A ferredoxin offers an antibody an awkward surface. At this site on an archaeal ferredoxin, loops rich in cysteine and glycine run beside small hydrophobic side chains and scattered acidic ones. A binder has to cover the greasy spots while finding partners for carboxylates and exposed backbone.

The target sequence: MKVLINRENCIGCGVCEALCPEVFEIDEDGFSKVKEPYRKGGPERGEVGEHLKGCVEEASSSCPVSVITVED

The starting antibody Fv: VH: EVQLQQSGPGLVKPSQTLSLTCAISGDSVSKIGVHWNWIRQSPSRGLEWLGRTYYGPSWRNDYAVSVKSRITINPDTSKNQFSLQLNSVTPEDTAVYYCARQLFLGPLGGGGVIVDVWGQGTMVTVSS VL: QAVVTQPASVSGSPGQSITISCTGTSSEFRNEQVISWYQQHPGKAPKLIIYEVSKRPSGISYRFSGSKSGNTASLTISGLQAEDEANYYCSSYYGRLSFGGGTKVTVL

Modelled complex:
């Protein structure tokens, strides 16, 4: 499944890292990025397996500014 | 039902360390997605954010640039509290100090980035 | 340095409407979800009265309303009452929590 972060609108609150630390982390600039094992091109893009779908969806739905989208 | 109870001395001499504690009831200092803040207020500066601590899945501390060299905020999970230490104080550090809970709510949680619970405030005077 | 700016004071007579402005940078004000207002009476901690620009928490009077245009958020108090005399702070979040300088509301 594909994961996309609209980093331009990210506020750097850390909720995504807190809920799904395997996939997300806050970078040195203070914004959410996809971690290297799952990254596809840039820090805003990734692909994850079925076993990570639950925590990625939780991070997406809990984001206060709704910057994380998930697509099959 | 979440309450924040502050404690600590109200008078501190210049060059000493200001130390305050915020005890949490009805919530956990390690609750995922919640930030625990220290904020101070003076007539000249109004409300001024000093820093925060939060858990996820390690502890993270962030401090305002203006105090970063002098400030430490520590969580204590065993006592369910978090503390403020501000070193080398001057009279410009005289203020009312608040601890506060900050929530980051997605659409299903009611929405918003809000500071919903505040401690009672501690007036700290820095004077000889 | 990015500063959230409010007027120092606003006054009105009982029954009037008053408006308090709050202006920030585009980065701090881009997301409506981060913009809140707090009321503070003397000797008390601040109390949340508006969040997400215009939403009222339970228990907050309909006399309080909020709006935003560009990088300026506004708090409007209609039907002004003596108990509305307080300091009002707007807040935003961009990497960290920020507050405006506060506005003293006086009821004449």
């Amino acid at each position: 499944m594909k994961v996309l972060i609209n980093r331009e609108n990210c506020i750097g609150c850390g909720v995504c890292e807190a809920l799904c630390p395997e996939v997300f982390e806050i970078d040195e600039d203070g914004f959410s990025k996809v971690k290297e094992p799952y990254r596809k091109g840039g820090p805003e893009r990734g692909e994850v397996g079925e076993h990570l779908k639950g925590c990625v969806e939780e991070a997406s739905s809990s984001c206060p500014v709704s910057v994380i989208t998930v697509e099959d | 039902e979440v309450q924040l109870q502050q404690s600590g001395p109200g008078l501190v001499k210049p060059s000493q360390t200001l130390s305050l504690t915020c005890a949490i009831s009805g919530d956990s200092v390690s609750k995922i997605g919640v930030h625990w803040n220290w904020i101070r207020q003076s007539p000249s500066r109004g409300l001024e954010w000093l820093g925060r601590t939060y858990y996820g899945p390690s502890w993270r501390n962030d401090y305002a640039v203006s105090v970063k060299s002098r400030i430490t905020i520590n969580p204590d999970t065993s006592k369910n509290q978090f503390s403020l230490q501000l070193n080398s104080v001057t009279p410009e550090d005289t203020a009312v100090y608040y601890c506060a809970r900050q929530l980051f709510l997605g659409p299903l949680g009611g929405g918003g980035v809000i500071v919903d619970v505040w401690g009672q405030g501690t007036m700290v005077t820095v004077s000889s | 340095q990015a500063v959230v700016t409010q007027p120092a004071s606003v006054s009105g007579s009982p029954g009037q409407s008053i408006t308090i402005s709050c202006t920030g940078t585009s980065s701090e004000f881009r997301n409506e979800q981060v913009i809140s207002w707090y009321q503070q009476h003397p000797g008390k901690a601040p109390k949340l009265i508006i969040y997400e620009v215009s939403k009222r928490p339970s228990g907050i009077s309909y006399r309080f309303s909020g709006s935003k245009s560009g990088n300026t958020a506004s708090l409007t108090i209609s039907g002004l009452q003596a108990e509305d005399e307080a300091n009002y702070y707007c807040s935003s979040y961009y990497g960290r929590l920020s507050f405006g300088g506060g506005t003293k509301v006086t009821v004449l």

Nothing was measured in a lab, and both structures and outcomes were computed. Binder residues are marked HC (heavy chain) or LC (light chain), unmarked residues are the target's, and numbering runs sequentially along each chain. Each round was compared with the best so far, the working design.

## Round 1: HC G56R and L105M

Predicted binding under HC G56R and L105M was severely impaired. HC G56 in CDR-H2 had only grazed E17 and A18, as HC L105 in CDR-H3 had S62 and P64. The variant could not be placed reliably on the target, so the cause stayed unclear.

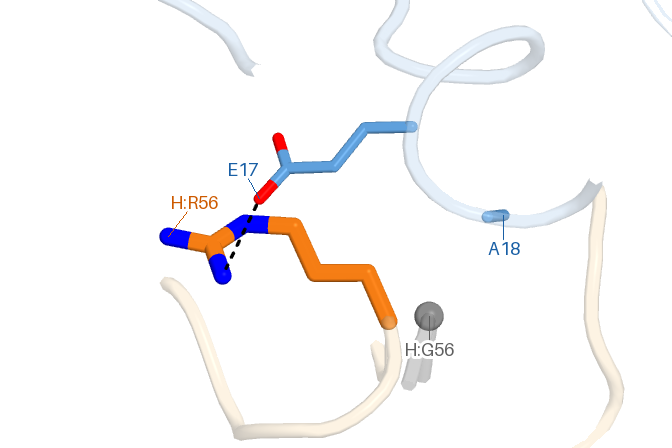
HC G56R near E17 and A18, with the old side chain gray, the new one orange and target residues blue. Each close-up shows one of several predicted models, with close polar atoms joined by dashes; the text follows the consensus of the predictions, so the two can differ.

## Round 2: LC Q33N and R96H

LC Q33N with R96H was expected to weaken binding sharply. LC Q33 in CDR-L1 had rested against V65, while LC R96 in CDR-L3 had no consistent partner. The shorter asparagine may have fallen short of V65, but no trustworthy complex emerged to show it.

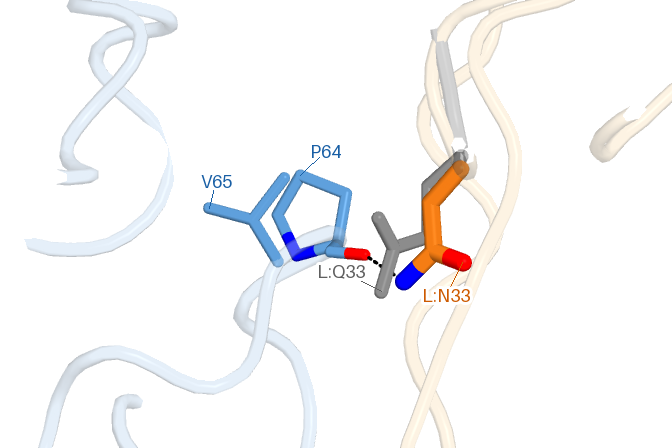
LC Q33N near P64 and V65.

## Round 3: HC Y54R and P107K

With HC Y54R and P107K installed, the antibody was predicted to be a better binder. In CDR-H2, a tyrosine that skimmed C13 and G14 became an arginine forming a salt bridge with E17. HC K107 in CDR-H3 stayed peripheral, like the proline before it. The charge pair was the likelier cause, though neither swap was tested alone. Both entered the working design.

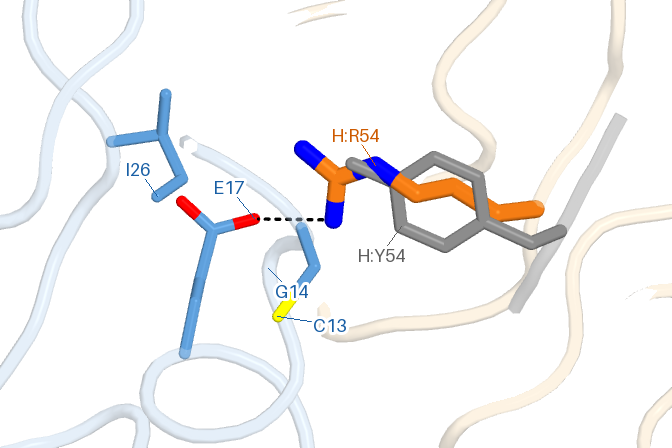
HC Y54R with C13, G14, E17 and I26.

## Round 4: HC G33Y and K107R

Set against the working design, HC G33Y with K107R was an equivalent binder in the prediction. Where glycine in CDR-H1 had brushed V15 and A18, tyrosine lay against V15, L19 and S62. HC R107 remained marginal. The added contact brought no evident gain, and neither swap was kept.

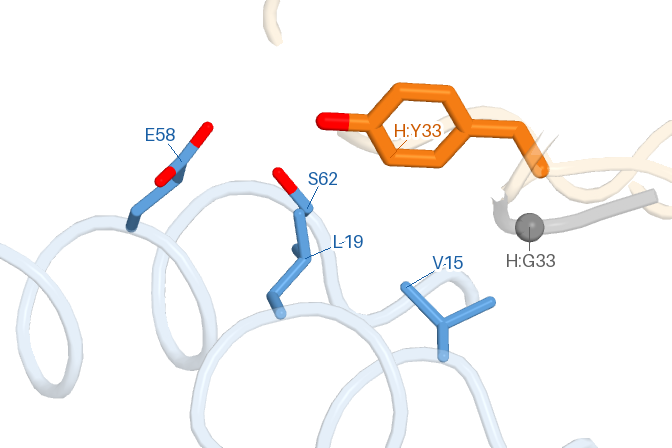
HC G33Y with V15, L19, E58 and S62.

## Round 5: HC G33V and G56S

Modelled with the target, HC G33V plus G56S appeared to bind more strongly. Valine met V15 and L19, a natural match of hydrophobic side chains. Serine, replacing a glycine with no steady partner, nestled against E17 and A18 and hydrogen-bonded to E17 and the A18 backbone. Although HC I32 let go of A18 and HC P57 of E17, the pair came out ahead and was carried forward.

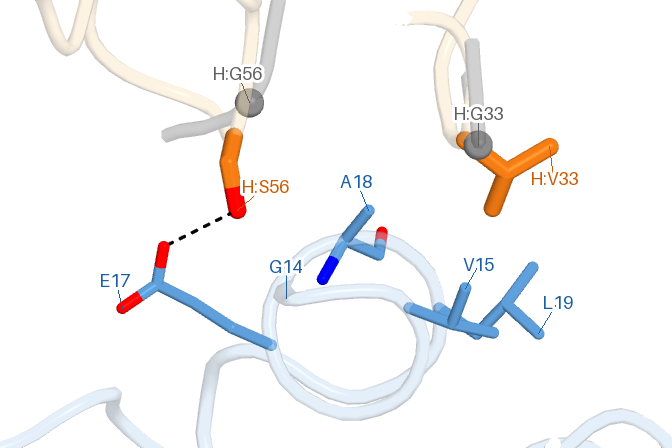
HC G33V and G56S with G14, V15, E17, A18 and L19.

## Round 6: LC N31W and Q33L

The LC N31W and Q33L variant was predicted to bind far less tightly. Tryptophan covered N9, I11 and V65 but gave up asparagine's hydrogen bond to the N9 backbone. Leucine added P64 to the V65 contact, while HC V113 lost P64 and LC R30 stopped leaning on N9. Extra hydrophobic surface was apparently a poor trade for the polar fit of CDR-L1.

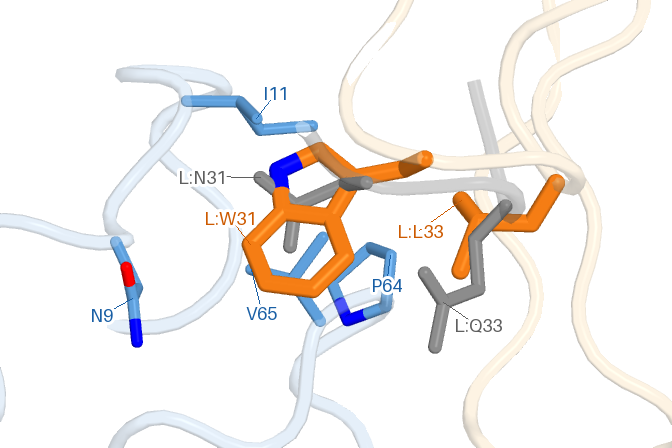
LC N31W and Q33L with N9, I11, P64 and V65.

## Round 7: HC P57F and L105Y

Computed binding under HC P57F and L105Y was badly impaired. Phenylalanine sat against P21 as proline had, tyrosine stayed on the fringe near S62 and P64, and HC I32 regained A18. These contacts did not explain the drop.

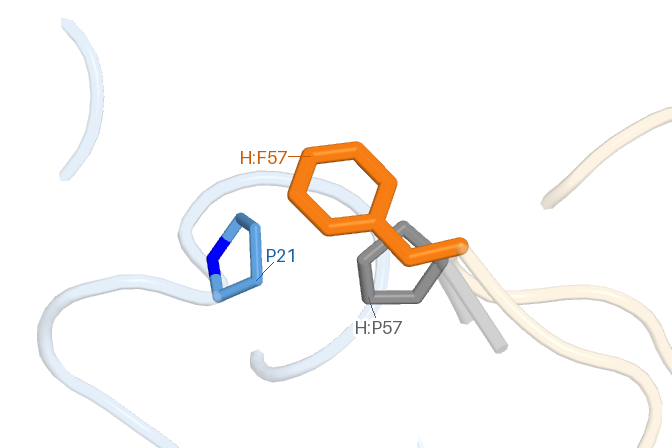
HC P57F beside P21.

## Round 8: HC R54N and F104H

HC R54N with F104H was expected to weaken binding greatly. The short, neutral asparagine lost the E17 salt bridge. In CDR-H3, histidine kept phenylalanine's contacts with C13 and V15 and reached P64, but put a polar ring on a nonpolar patch. The binder shifted, losing the HC S56 hydrogen bond to E17 and the packing of HC H35 on C13 and LC R30 on N9. Either swap could have been responsible.

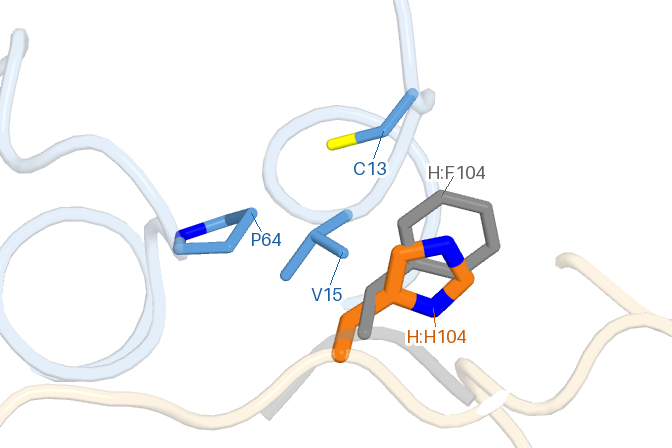
HC F104H with C13, V15 and P64.

## Round 9: HC L105I and V113L

With HC L105I and V113L in CDR-H3, the modelled antibody was an inferior binder. Isoleucine lost a faint touch on P64, and the new leucine left valine's place against P64 to graze I11 and C13. HC G109 gained a backbone hydrogen bond with S61 and LC Y94 reached I11, but LC N31, Q33 and V34 lost their holds on the N9 backbone, V65 and I11, respectively. Small changes in shape seemed to unsettle the neighbouring chain.

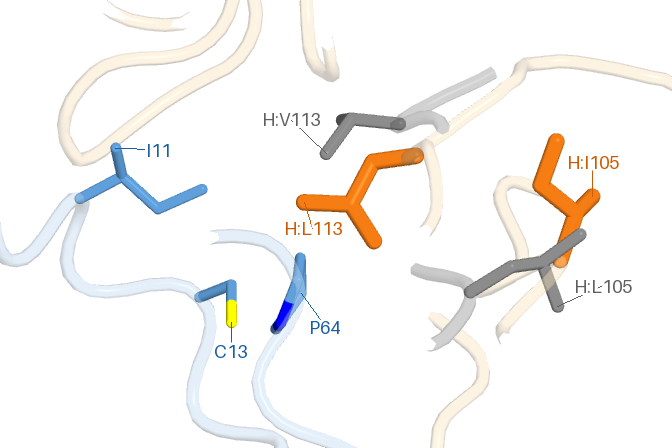
HC V113L and L105I with I11, C13 and P64.

## Round 10: HC S56N and F104M

Against the working design, HC S56N with F104M was a much weaker predicted binder. Asparagine still hydrogen-bonded to E17 but missed the A18 backbone, and although HC P57 picked up A18, the HC R54 salt bridge disappeared. Methionine retained C13 and V15. Disruption around E17 or the loss of a rigid aromatic ring could each have mattered.

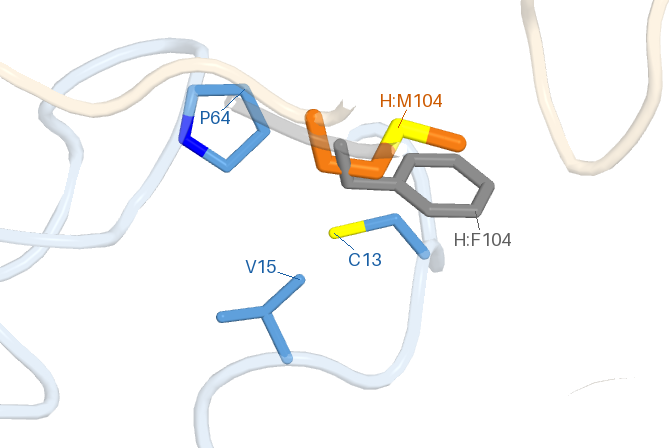
HC F104M with C13, V15 and P64.

## Round 11: HC V113W

HC V113W looked like a far weaker binder in the model. Valine had fitted against P64, whereas tryptophan yielded no dependable complex. Together with the leucine variant, this suggested little room for a larger side chain.

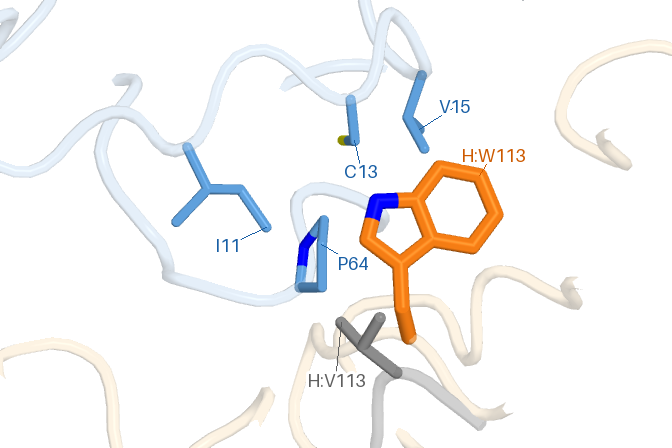
HC V113W laid onto the earlier design's pose, with I11, C13, V15 and P64.

## Round 12: LC G95R

The LC G95R variant was predicted to bind more tightly. This CDR-L3 position kept its backbone-to-backbone hydrogen bond with I11, while the new side chain lay along G30 and F31 and hydrogen-bonded to the D29 backbone. Arginine probably suited the spot because its long stem can pack while its tip donates hydrogen bonds. It joined the working design.

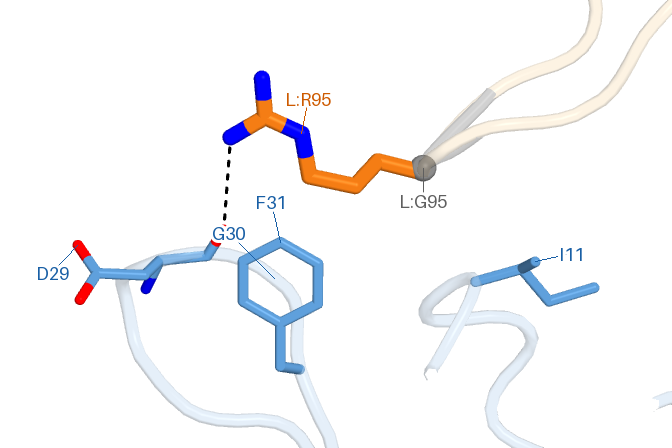
LC G95R with I11, D29, G30 and F31.

## Round 13: HC S56G and K107A

Predicted binding under HC S56G and K107A was preserved. Glycine surrendered serine's hydrogen bonds to E17 and A18, alanine stayed marginal near S61, and HC I32 gained L19. The serine's bonds and the lysine's charge thus seemed dispensable here, though the working design retained both residues.

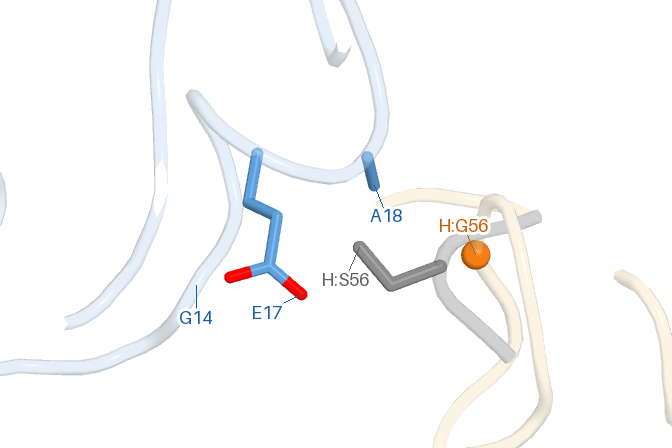
HC S56G with G14, E17 and A18.

## Round 14: LC Y93N and R95H

LC Y93N with R95H was expected to weaken binding. Tyrosine had covered I11 and C13, whereas asparagine hardly reached I11. Histidine held on to I11, G30 and F31, with backbone hydrogen bonds to the first two, but missed D29. LC Y94 also left F31, while LC R30 gained a hydrogen bond to N9. Thinner hydrophobic cover was a plausible cause.

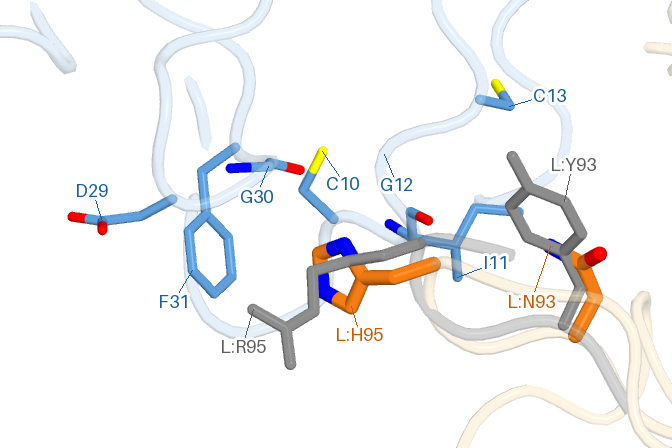
LC R95H and Y93N with C10, I11, G12, C13, D29, G30 and F31.

## Round 15: HC G106A

With HC G106A installed, the antibody was predicted to be an equivalent binder. Glycine in CDR-H3 had skimmed S61 through P64. Alanine settled against S62, but HC V113 lost P64, perhaps an even exchange. The swap was not kept.

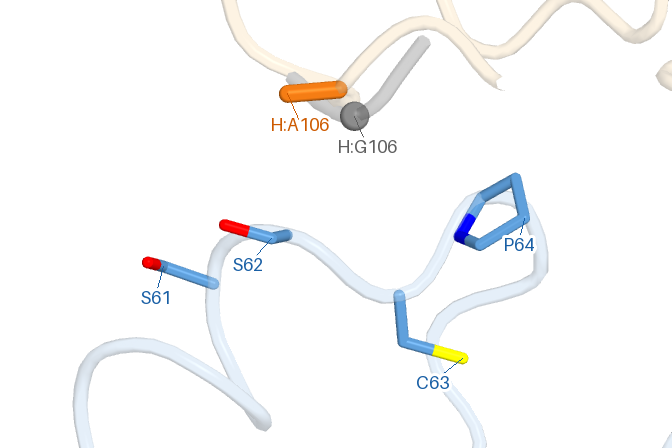
HC G106A with S61, S62, C63 and P64.

## Round 16: HC R54M and LC Y93L

Beside the working design, HC R54M with LC Y93L was a far weaker binder in the computation. Uncharged methionine could not form the E17 salt bridge, and leucine only brushed I11 where tyrosine had covered I11 and C13. LC R30 and N31 also lost their hydrogen bonds to the E8 and N9 backbone. New contacts elsewhere, including HC R60 with I26 and HC G112 with P64, apparently could not compensate.

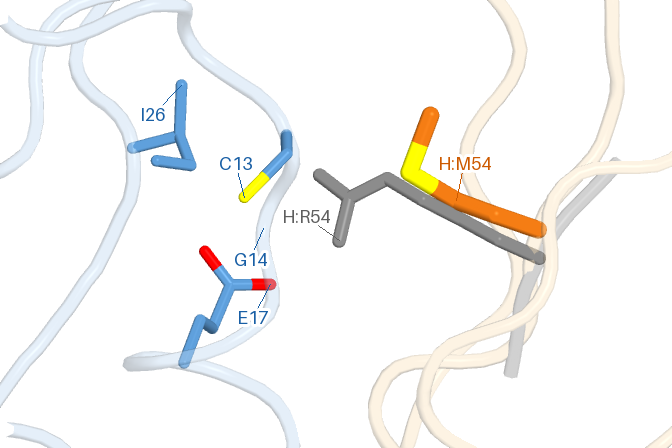
HC R54M with C13, G14, E17 and I26.

## Round 17: LC Q33Y

Modelled in the complex, LC Q33Y appeared to bind more weakly. Tyrosine met V65 as glutamine had, but HC V113 lost P64. That contact had also vanished without a net cost under HC G106A, so it did not fully explain the result.

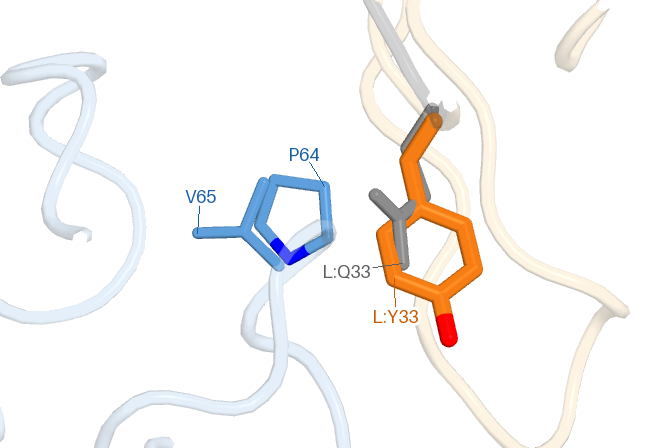
LC Q33Y near P64 and V65.

## Round 18: HC L105A and LC Y94H

The HC L105A and LC Y94H variant was predicted to bind about as tightly as the working design. Alanine stayed at the edge near P64, and histidine took over tyrosine's contact with F31, suggesting that either ring would serve. Neither swap was adopted.

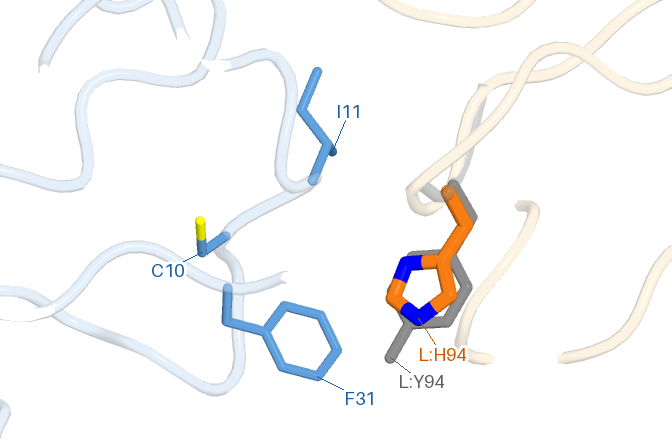
LC Y94H with C10, I11 and F31.

## The final design

The best design overall came from round 12 and carried HC G33V, Y54R, G56S and P107K with LC G95R. Its interface was modelled with confidence, and its predicted binding was far better than at the start.

Its sequence: VH: EVQLQQSGPGLVKPSQTLSLTCAISGDSVSKIVVHWNWIRQSPSRGLEWLGRTRYSPSWRNDYAVSVKSRITINPDTSKNQFSLQLNSVTPEDTAVYYCARQLFLGKLGGGGVIVDVWGQGTMVTVSS VL: QAVVTQPASVSGSPGQSITISCTGTSSEFRNEQVISWYQQHPGKAPKLIIYEVSKRPSGISYRFSGSKSGNTASLTISGLQAEDEANYYCSSYYRRLSFGGGTKVTVL

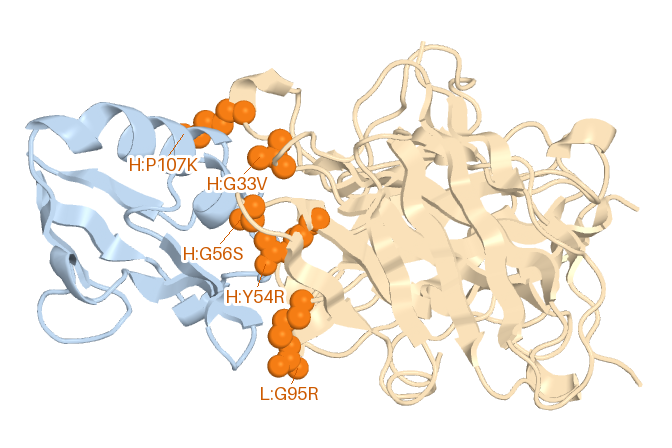
The final complex, with the target pale blue, the binder pale orange and side chains that differ from the start as orange spheres.

The predictions favored positive charge at E17, which formed salt bridges with HC R54 and R60 in the final model. Every variant that lost the HC R54 bridge fared much worse, though each carried two swaps. Nearby, HC 56 did best with serine or glycine. The clearest single gain was arginine at LC 95, reaching along G30 and F31 to the D29 backbone.

On the nonpolar surface, the models favored keeping aromatics at HC F104 and LC Y93 over C13, V15, P64 and I11, with valine at HC 33 against V15 and L19 and a ring at LC 94 against F31. Polar side chains met the target's backbone: HC H35 at C13, and LC R30 and N31 at E8 and N9. HC 107 seemed largely indifferent to its side chain.

The predictions argued against enlarging HC V113, replacing LC Q33 or trading backbone hydrogen bonds for bulk. Side chains that matched their patch of the target in size and chemistry seemed to matter more than simply touching more of it.